# Reshaping a minibinder against a DUF222 domain-containing protein

The target, a DUF222 domain-containing protein: MNFPLADLRGVVDLLGDTLGPAVGGEAQRVMSHRELVDALAVVERLGRITDAARLALAGEVGRRADSEFGDDAITAQFGCWSAQELVERTTLVSSSTARARLRDAKAITGRVTLTGQTRPAPLEHVRAALAAGRLSADALTTIVDALRPLQGRCSVDELEAAEFELVGAAVGDAEAPACGIHELKVMATTWALFLDPDGAPR

The starting design, a 76-residue minibinder: MRDVEIVSVLVRRNRDSPYSTVIAFVRDLDTGRLSYYKFRYNRDTDTAEAVNYEDLSDEEKEFFDELAEEILEELR

The site combined a largely hydrophobic helical surface (M187, T190, W191, F194 and L195), nearby helical glutamates (E158, E165 and E183), and a loop carrying D173, E175, A176 and P177. Throughout, residues numbered above 150 belong to the target, and those numbered up to 76 to the binder.

The starting binder presented a beta sheet to this site. L10, I23, F25, L34 and Y36 lay against the helices, while R12, N14, T21 and K38 made polar contacts with the loop. Each mutant was built on the baseline, meaning the best design up to that point, and compared with it. All structures and binding effects here were computed, and none was measured.

## I23V and Y36D

With I23V and Y36D together, predicted binding was far weaker. I23, on the second strand, had packed against E165 and W191, and Y36, on the third, against A161 and W191. The mutant could not be placed reliably on the target, so its contacts were unknown. Both changes shortened side chains around W191, and aspartate brought negative charge to an acidic neighborhood. Either could have contributed.

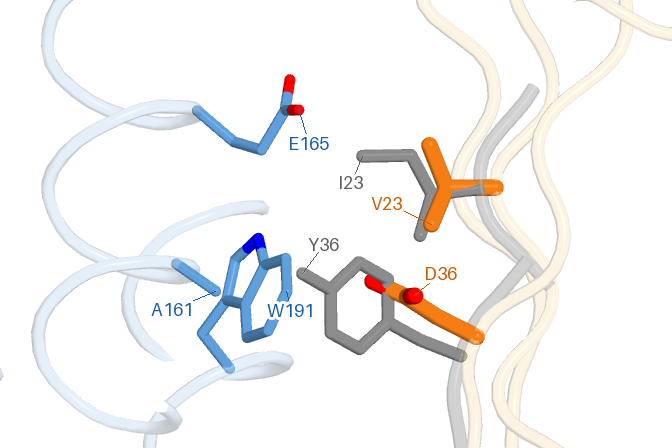
Y36D and I23V, laid onto the earlier design's pose near A161, E165 and W191, with old side chains in gray, new ones in orange and target residues in blue. Throughout, dashed lines are the polar contacts of just the one model drawn; only those that persist from model to model count as bonds in the text.

## L10I and K38L

Combining L10I with K38L produced a large predicted loss. L10, on the first strand, had rested on M187 and T190, while K38, on the third, formed salt bridges with E165 and E175. No trustworthy binding arrangement emerged. Leucine cannot pair with acids as lysine does, and isoleucine branches closer to the backbone than leucine, which may have altered the fit. The two effects could not be separated.

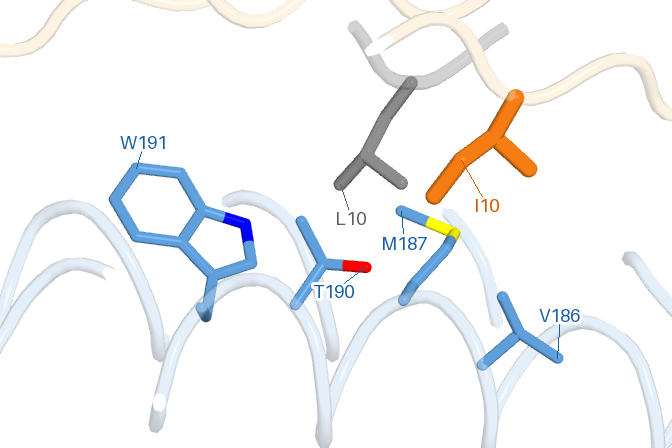
L10I beside the target's V186, M187, T190 and W191.

## F25M and Y36L

The mutant carrying F25M and Y36L underperformed badly in silico. F25, on the second strand, had covered T190, W191 and F194, with Y36 also touching W191. The modelled placement was too uncertain to interpret. Both replacements were hydrophobic but not aromatic, suggesting that this surface needed a broad ring at one or both positions.

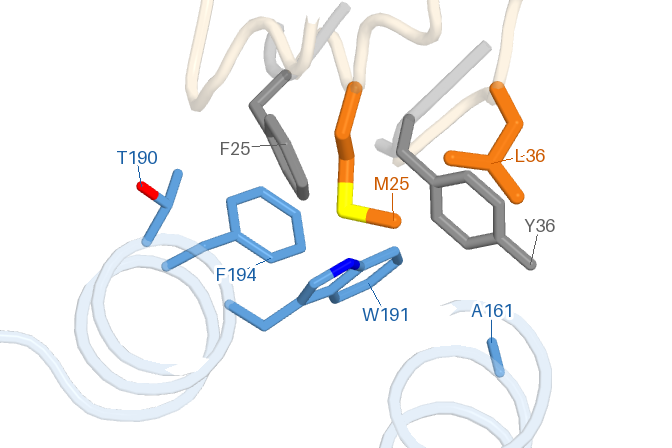
Y36L and F25M, laid onto the earlier design's pose near A161, T190, W191 and F194.

## L34K

L34K made predicted binding stronger. Leucine at this third-strand position had packed against F194. Lysine kept that contact and added a hydrogen bond to the backbone of L195, while the binder's V7 also came against F194. Lysine has a hydrocarbon stem and a charged tip, so it probably suited the border of the hydrophobic patch by doing both jobs. This mutant became the baseline.

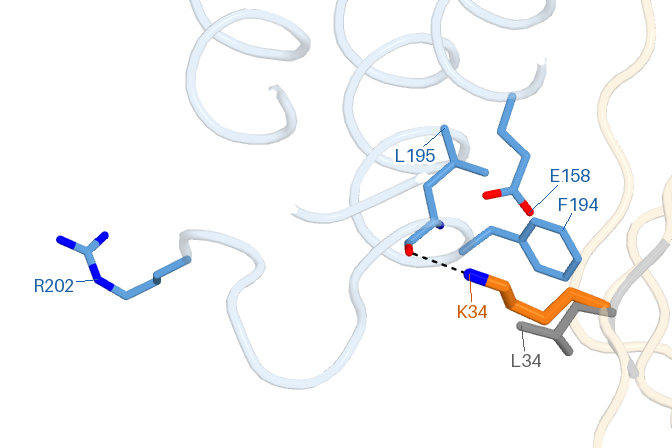
L34K with the target's E158, F194, L195 and R202.

## R33K

Predicted binding was essentially unchanged by R33K. Although next to K34 on the third strand, neither arginine nor lysine made lasting contact with the target. Neighboring side chains on a strand point in opposite directions, which likely explains the indifference. The change was not kept.

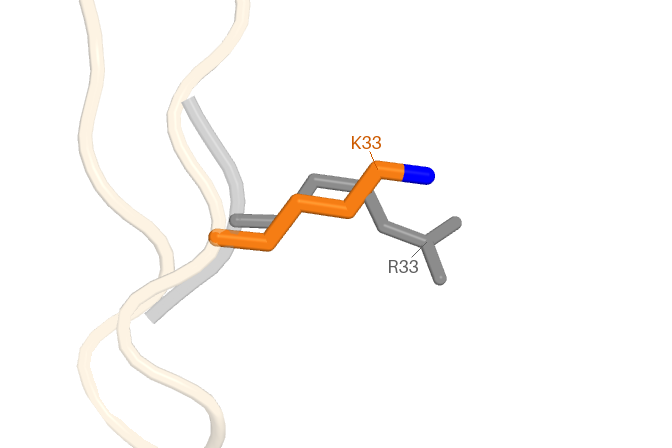
R33K, with no target residue near enough to be drawn.

## R12Y and Y36V

Together, R12Y and Y36V gave a predicted loss. From the first strand, R12 had formed salt bridges with D173 and E175, hydrogen-bonded to the backbone of G168 and A176, and packed against A169, A176 and M187. Tyrosine only packed against E183 and M187. V36 touched W191 and F194 but no longer reached A161.

Elsewhere, the binder's R40 gained a salt bridge with E175, but I23 lost E165 and W191, and N14 lost A176. Thinner packing around W191 may have mattered, though neither change could be blamed alone.

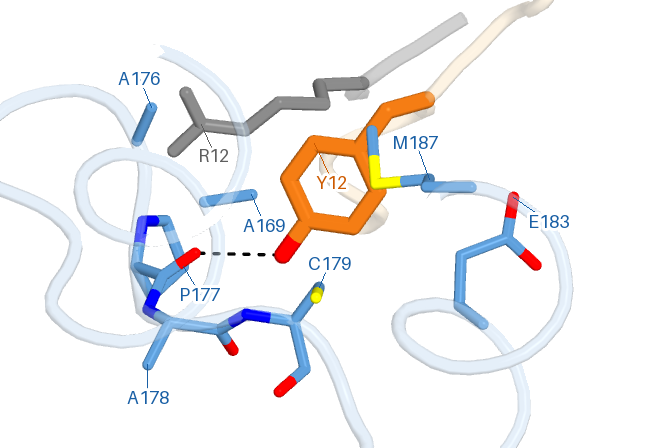
R12Y among the target's A169, A176 to C179, E183 and M187.

## N14R and S57T

The loop changes N14R and S57T left predicted binding about level. N14 had touched A176 and P177, whereas arginine touched only P177. Position 57 stayed clear of the target with either side chain. Meanwhile R12 traded A169, D173 and E175 for contacts with P177, C179 and E183, hinting that it had no single strongly preferred arrangement. The baseline stood.

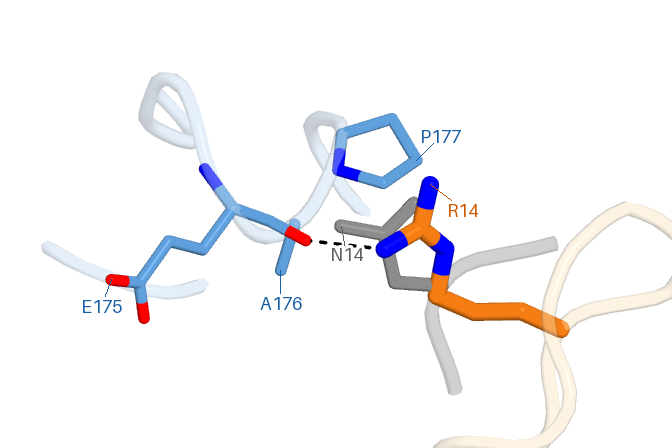
N14R beside the target's E175, A176 and P177.

## F25W and S35L

With F25W and S35L, the binder outperformed the baseline in silico. Tryptophan packed against the same T190, W191 and F194 as phenylalanine, and its larger ring system plausibly covered them more fully. Position 35, on the third strand, only grazed F194 before and after.

R12 gained contact with C179 and hydrogen bonds to the backbone of P177 and A178 while leaving A169 and D173, and L10 lost T190. This pair alone could not show which change helped. Both were carried into the new baseline.

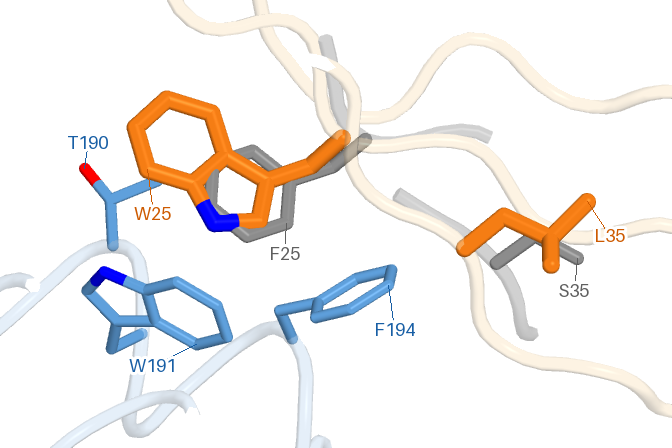
F25W and S35L with the target's T190, W191 and F194.

## S8Y and T21V

Predicted binding weakened with S8Y and T21V. S8, on the first strand, had scarcely reached T190, whereas tyrosine packed against T190, L193 and F194. On the second strand, T21 had by now only brushed A176, and valine lay against E175.

Despite this added packing, the binder lost hydrogen bonds to the target's backbone, from R12 to A178, S17 to E175 and R27 to F194. The new contacts may have come at the expense of the overall fit.

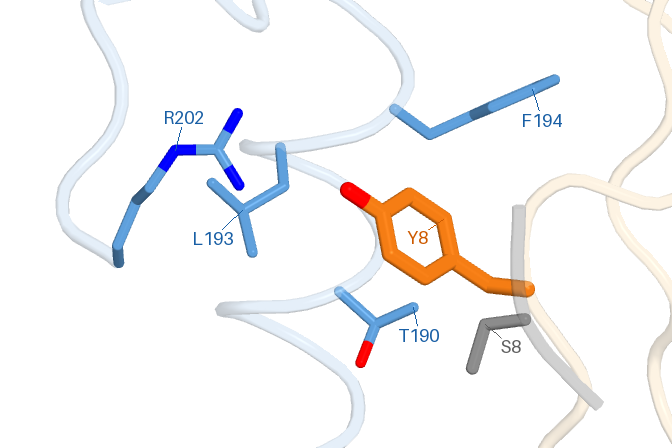
S8Y near the target's T190, L193, F194 and R202.

## Y19H and Y36F

A predicted loss followed Y19H and Y36F. Y19, on the second strand, had packed against E175 and hydrogen-bonded to it, while histidine made no persistent contact. In this baseline Y36 donated a hydrogen bond to E165. Phenylalanine, lacking the hydroxyl, lost that bond and the A161 contact, but still touched E165 and W191.

The bonds from R12, S17 and R27 to the target's backbone disappeared here too. Each change removed a tyrosine's bond to a glutamate, so either could have been costly.

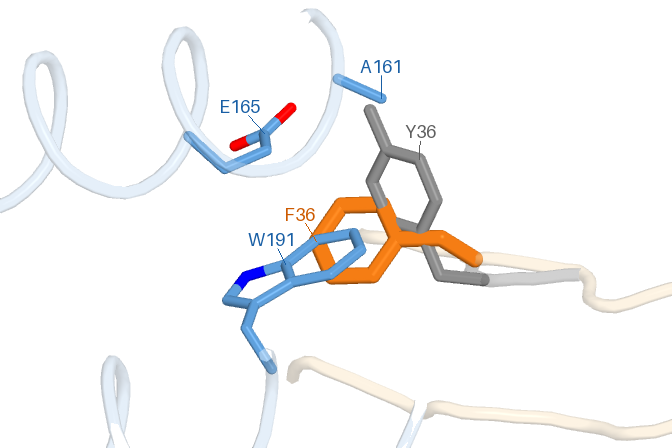
Y36F beside the target's A161, E165 and W191.

## S8Y

On its own, S8Y underperformed in silico. Tyrosine again replaced a marginal contact with packing on T190, L193 and F194. At the target's loop, however, R12 lost its bond to A178, S17 its bond to E175, and Y19 its packing on E175. S8Y was thus enough to cause a predicted loss without T21V. Perhaps the bulky ring shifted the sheet and loosened its hold on the loop.

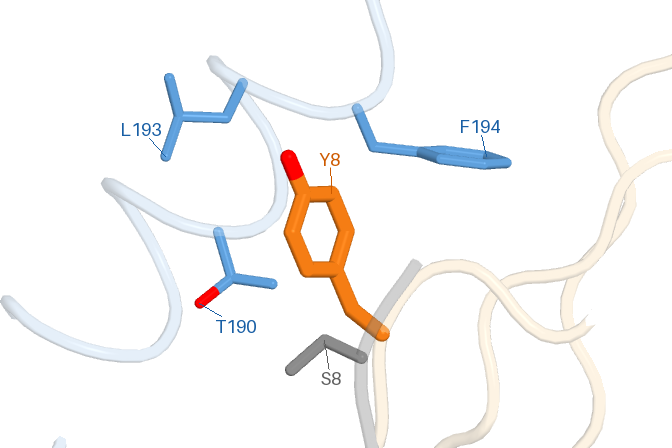
S8Y against the target's T190, L193 and F194.

## R12M and R27K

The pair R12M and R27K brought a predicted gain. R12 had formed a salt bridge with E183, touched C179 and bonded to the backbone of P177 and A178. Methionine simply packed against E183 and M187. On the second strand, R27 had bonded to the backbone of F194, whereas lysine had no stable partner.

K34 also lost a salt bridge with E158, but S17 gained packing on P177, and I23 on M187. Closer nonpolar packing seemed to outweigh the lost polar contacts. Both changes entered the baseline.

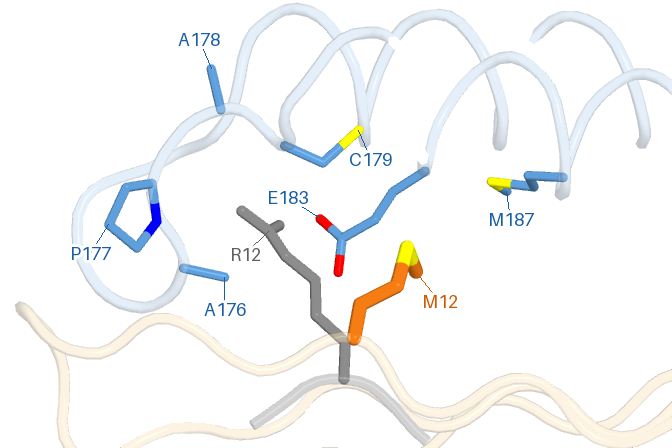
R12M near the target's A176 to C179, E183 and M187.

## M12R

Restoring arginine with M12R weakened predicted binding. R12 regained the E183 salt bridge, the P177 backbone bond and the C179 contact, but gave up methionine's packing on M187, and S17 no longer packed against P177.

Because K27 remained, this comparison isolated the preference for methionine. Charged groups pay to shed water at an interface, and arginine's bonds may not have repaid that cost. Methionine's slim, flexible, uncharged chain apparently fitted better.

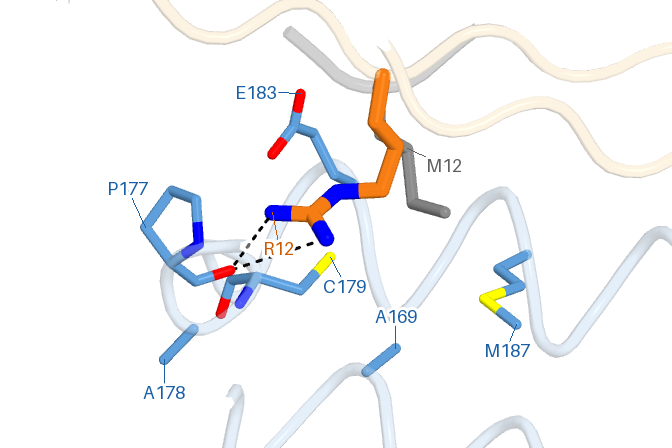
M12R among the target's A169, P177 to C179, E183 and M187.

## M12R and R15P

Pairing M12R with R15P caused a large predicted loss. Arginine again exchanged M187 for contacts with P177, C179 and E183. R15, in a binder loop, had not engaged the target, and proline only skimmed P177.

N14 gained a bond to the backbone of E175, but S17 lost both E175 and P177, and Y19 lost its packing on E175. Since the drop exceeded that of M12R alone, proline probably added harm by constraining the loop's backbone.

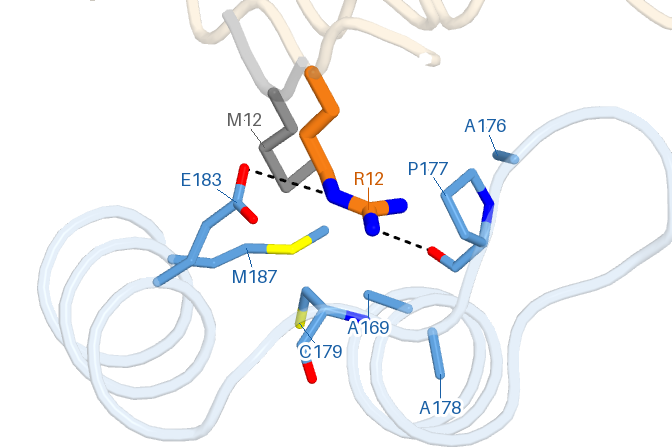
M12R near the target's A169, A176 to C179, E183 and M187.

## W25F

The reversion W25F underperformed the baseline in silico. Tryptophan had by now spanned M187, T190, W191 and F194, and phenylalanine failed to reach M187. I23 also lost M187 and M12 lost E183, although K34 gained a bond to the backbone of F194. This single change supported a benefit from tryptophan itself, most likely through wider coverage of the helix.

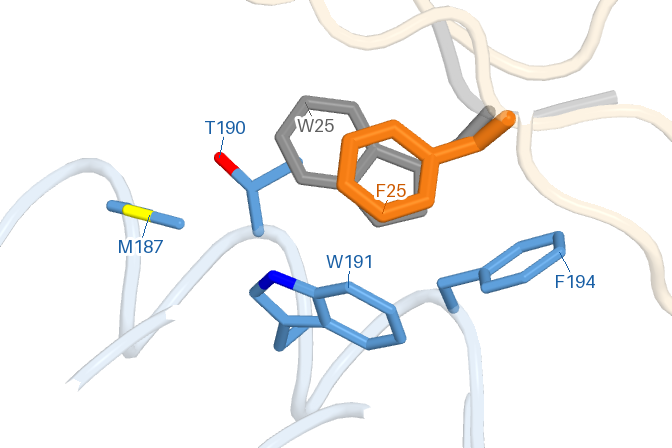
W25F against the target's M187, T190, W191 and F194.

## V51I

V51I made no appreciable difference to predicted binding. Neither side chain at this loop position held contact with the target. K38 gained some packing on E165 without evident benefit, and valine was retained.

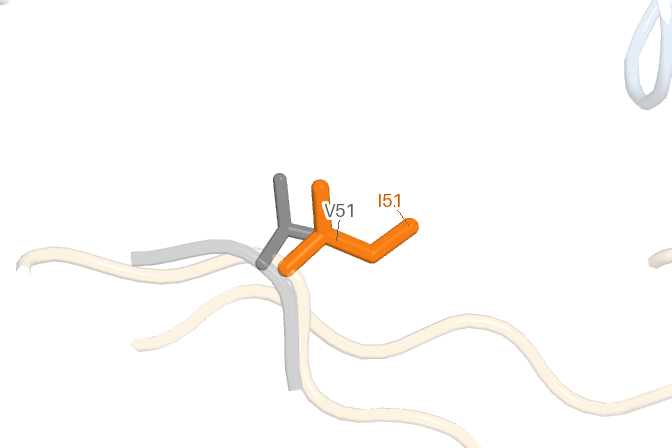
V51I, with no target residue within drawing range.

## L35M and Y36F

Predicted binding fell sharply with L35M and Y36F. Methionine, like leucine, made only glancing contact with F194. F36 preserved the packing on A161, E165 and W191 but could not hydrogen-bond to E165, while K38 gained packing on that glutamate.

Both mutants containing Y36F therefore showed predicted losses, pointing toward the hydroxyl. However, Y36F was never tested alone, and the contacts did not fully explain so large a drop.

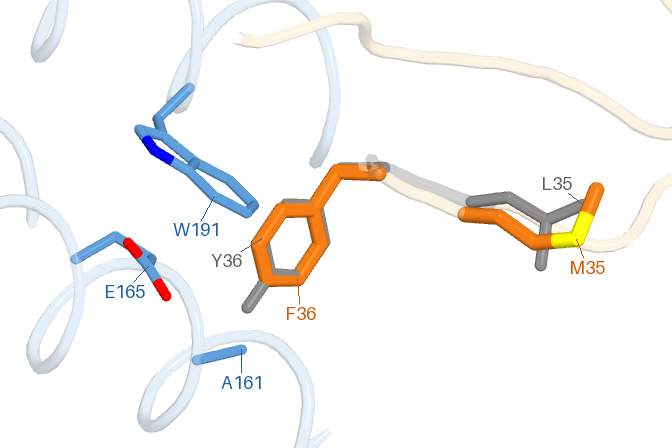
Y36F with the target's A161, E165 and W191.

## The final design

The best design overall carried R12M, F25W, R27K, L34K and S35L. Its predicted binding was far stronger than that of the starting design, and its interface was modelled with confidence.

Its sequence: MRDVEIVSVLVMRNRDSPYSTVIAWVKDLDTGRKLYYKFRYNRDTDTAEAVNYEDLSDEEKEFFDELAEEILEELR

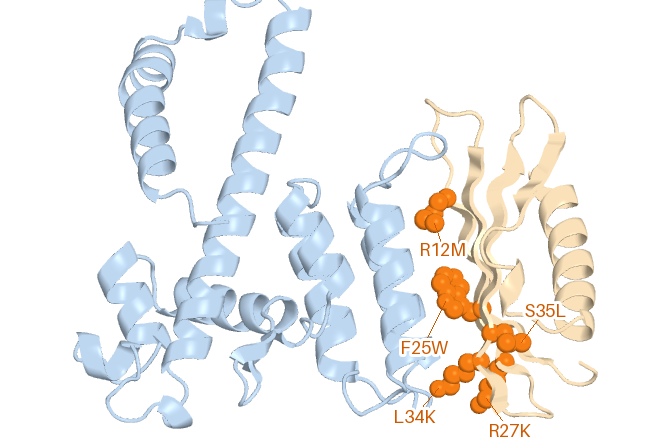
The whole final complex, with the target in pale blue, the binder in pale orange and side chains that differ from the start as orange spheres.

## What this target wants from a binder

The predictions favored broad hydrophobic coverage of the helix bearing M187, T190, W191 and F194. Tryptophan at binder position 25 was central, supported by L10 and I23 on M187 and V7 on F194. Methionine was preferred to arginine at position 12. At position 34, lysine outdid leucine, touching F194 while bonding to the backbone of L195. The separate value of K27 and L35 remained unknown.

Around that patch, the models favored polar partners for the target's acids. Y36 packed against A161 and W191 while bonding to E165, and every mutant replacing it fared worse, though always with a second change. K38 paired with E165, and R40 with D173 and E175, while N14, S17 and Y19 lay along the target's loop. The binder's E49 sat near the like-charged E175, a possible liability that went untested.

The predictions argued against a bulky ring at position 8, a smaller side chain at 25 and, less directly, proline at 15 or loss of the tyrosine at 36. Conservative changes away from the interface offered little. Extra contacts, even salt bridges, brought no predicted gain when they came with a poorer fit elsewhere.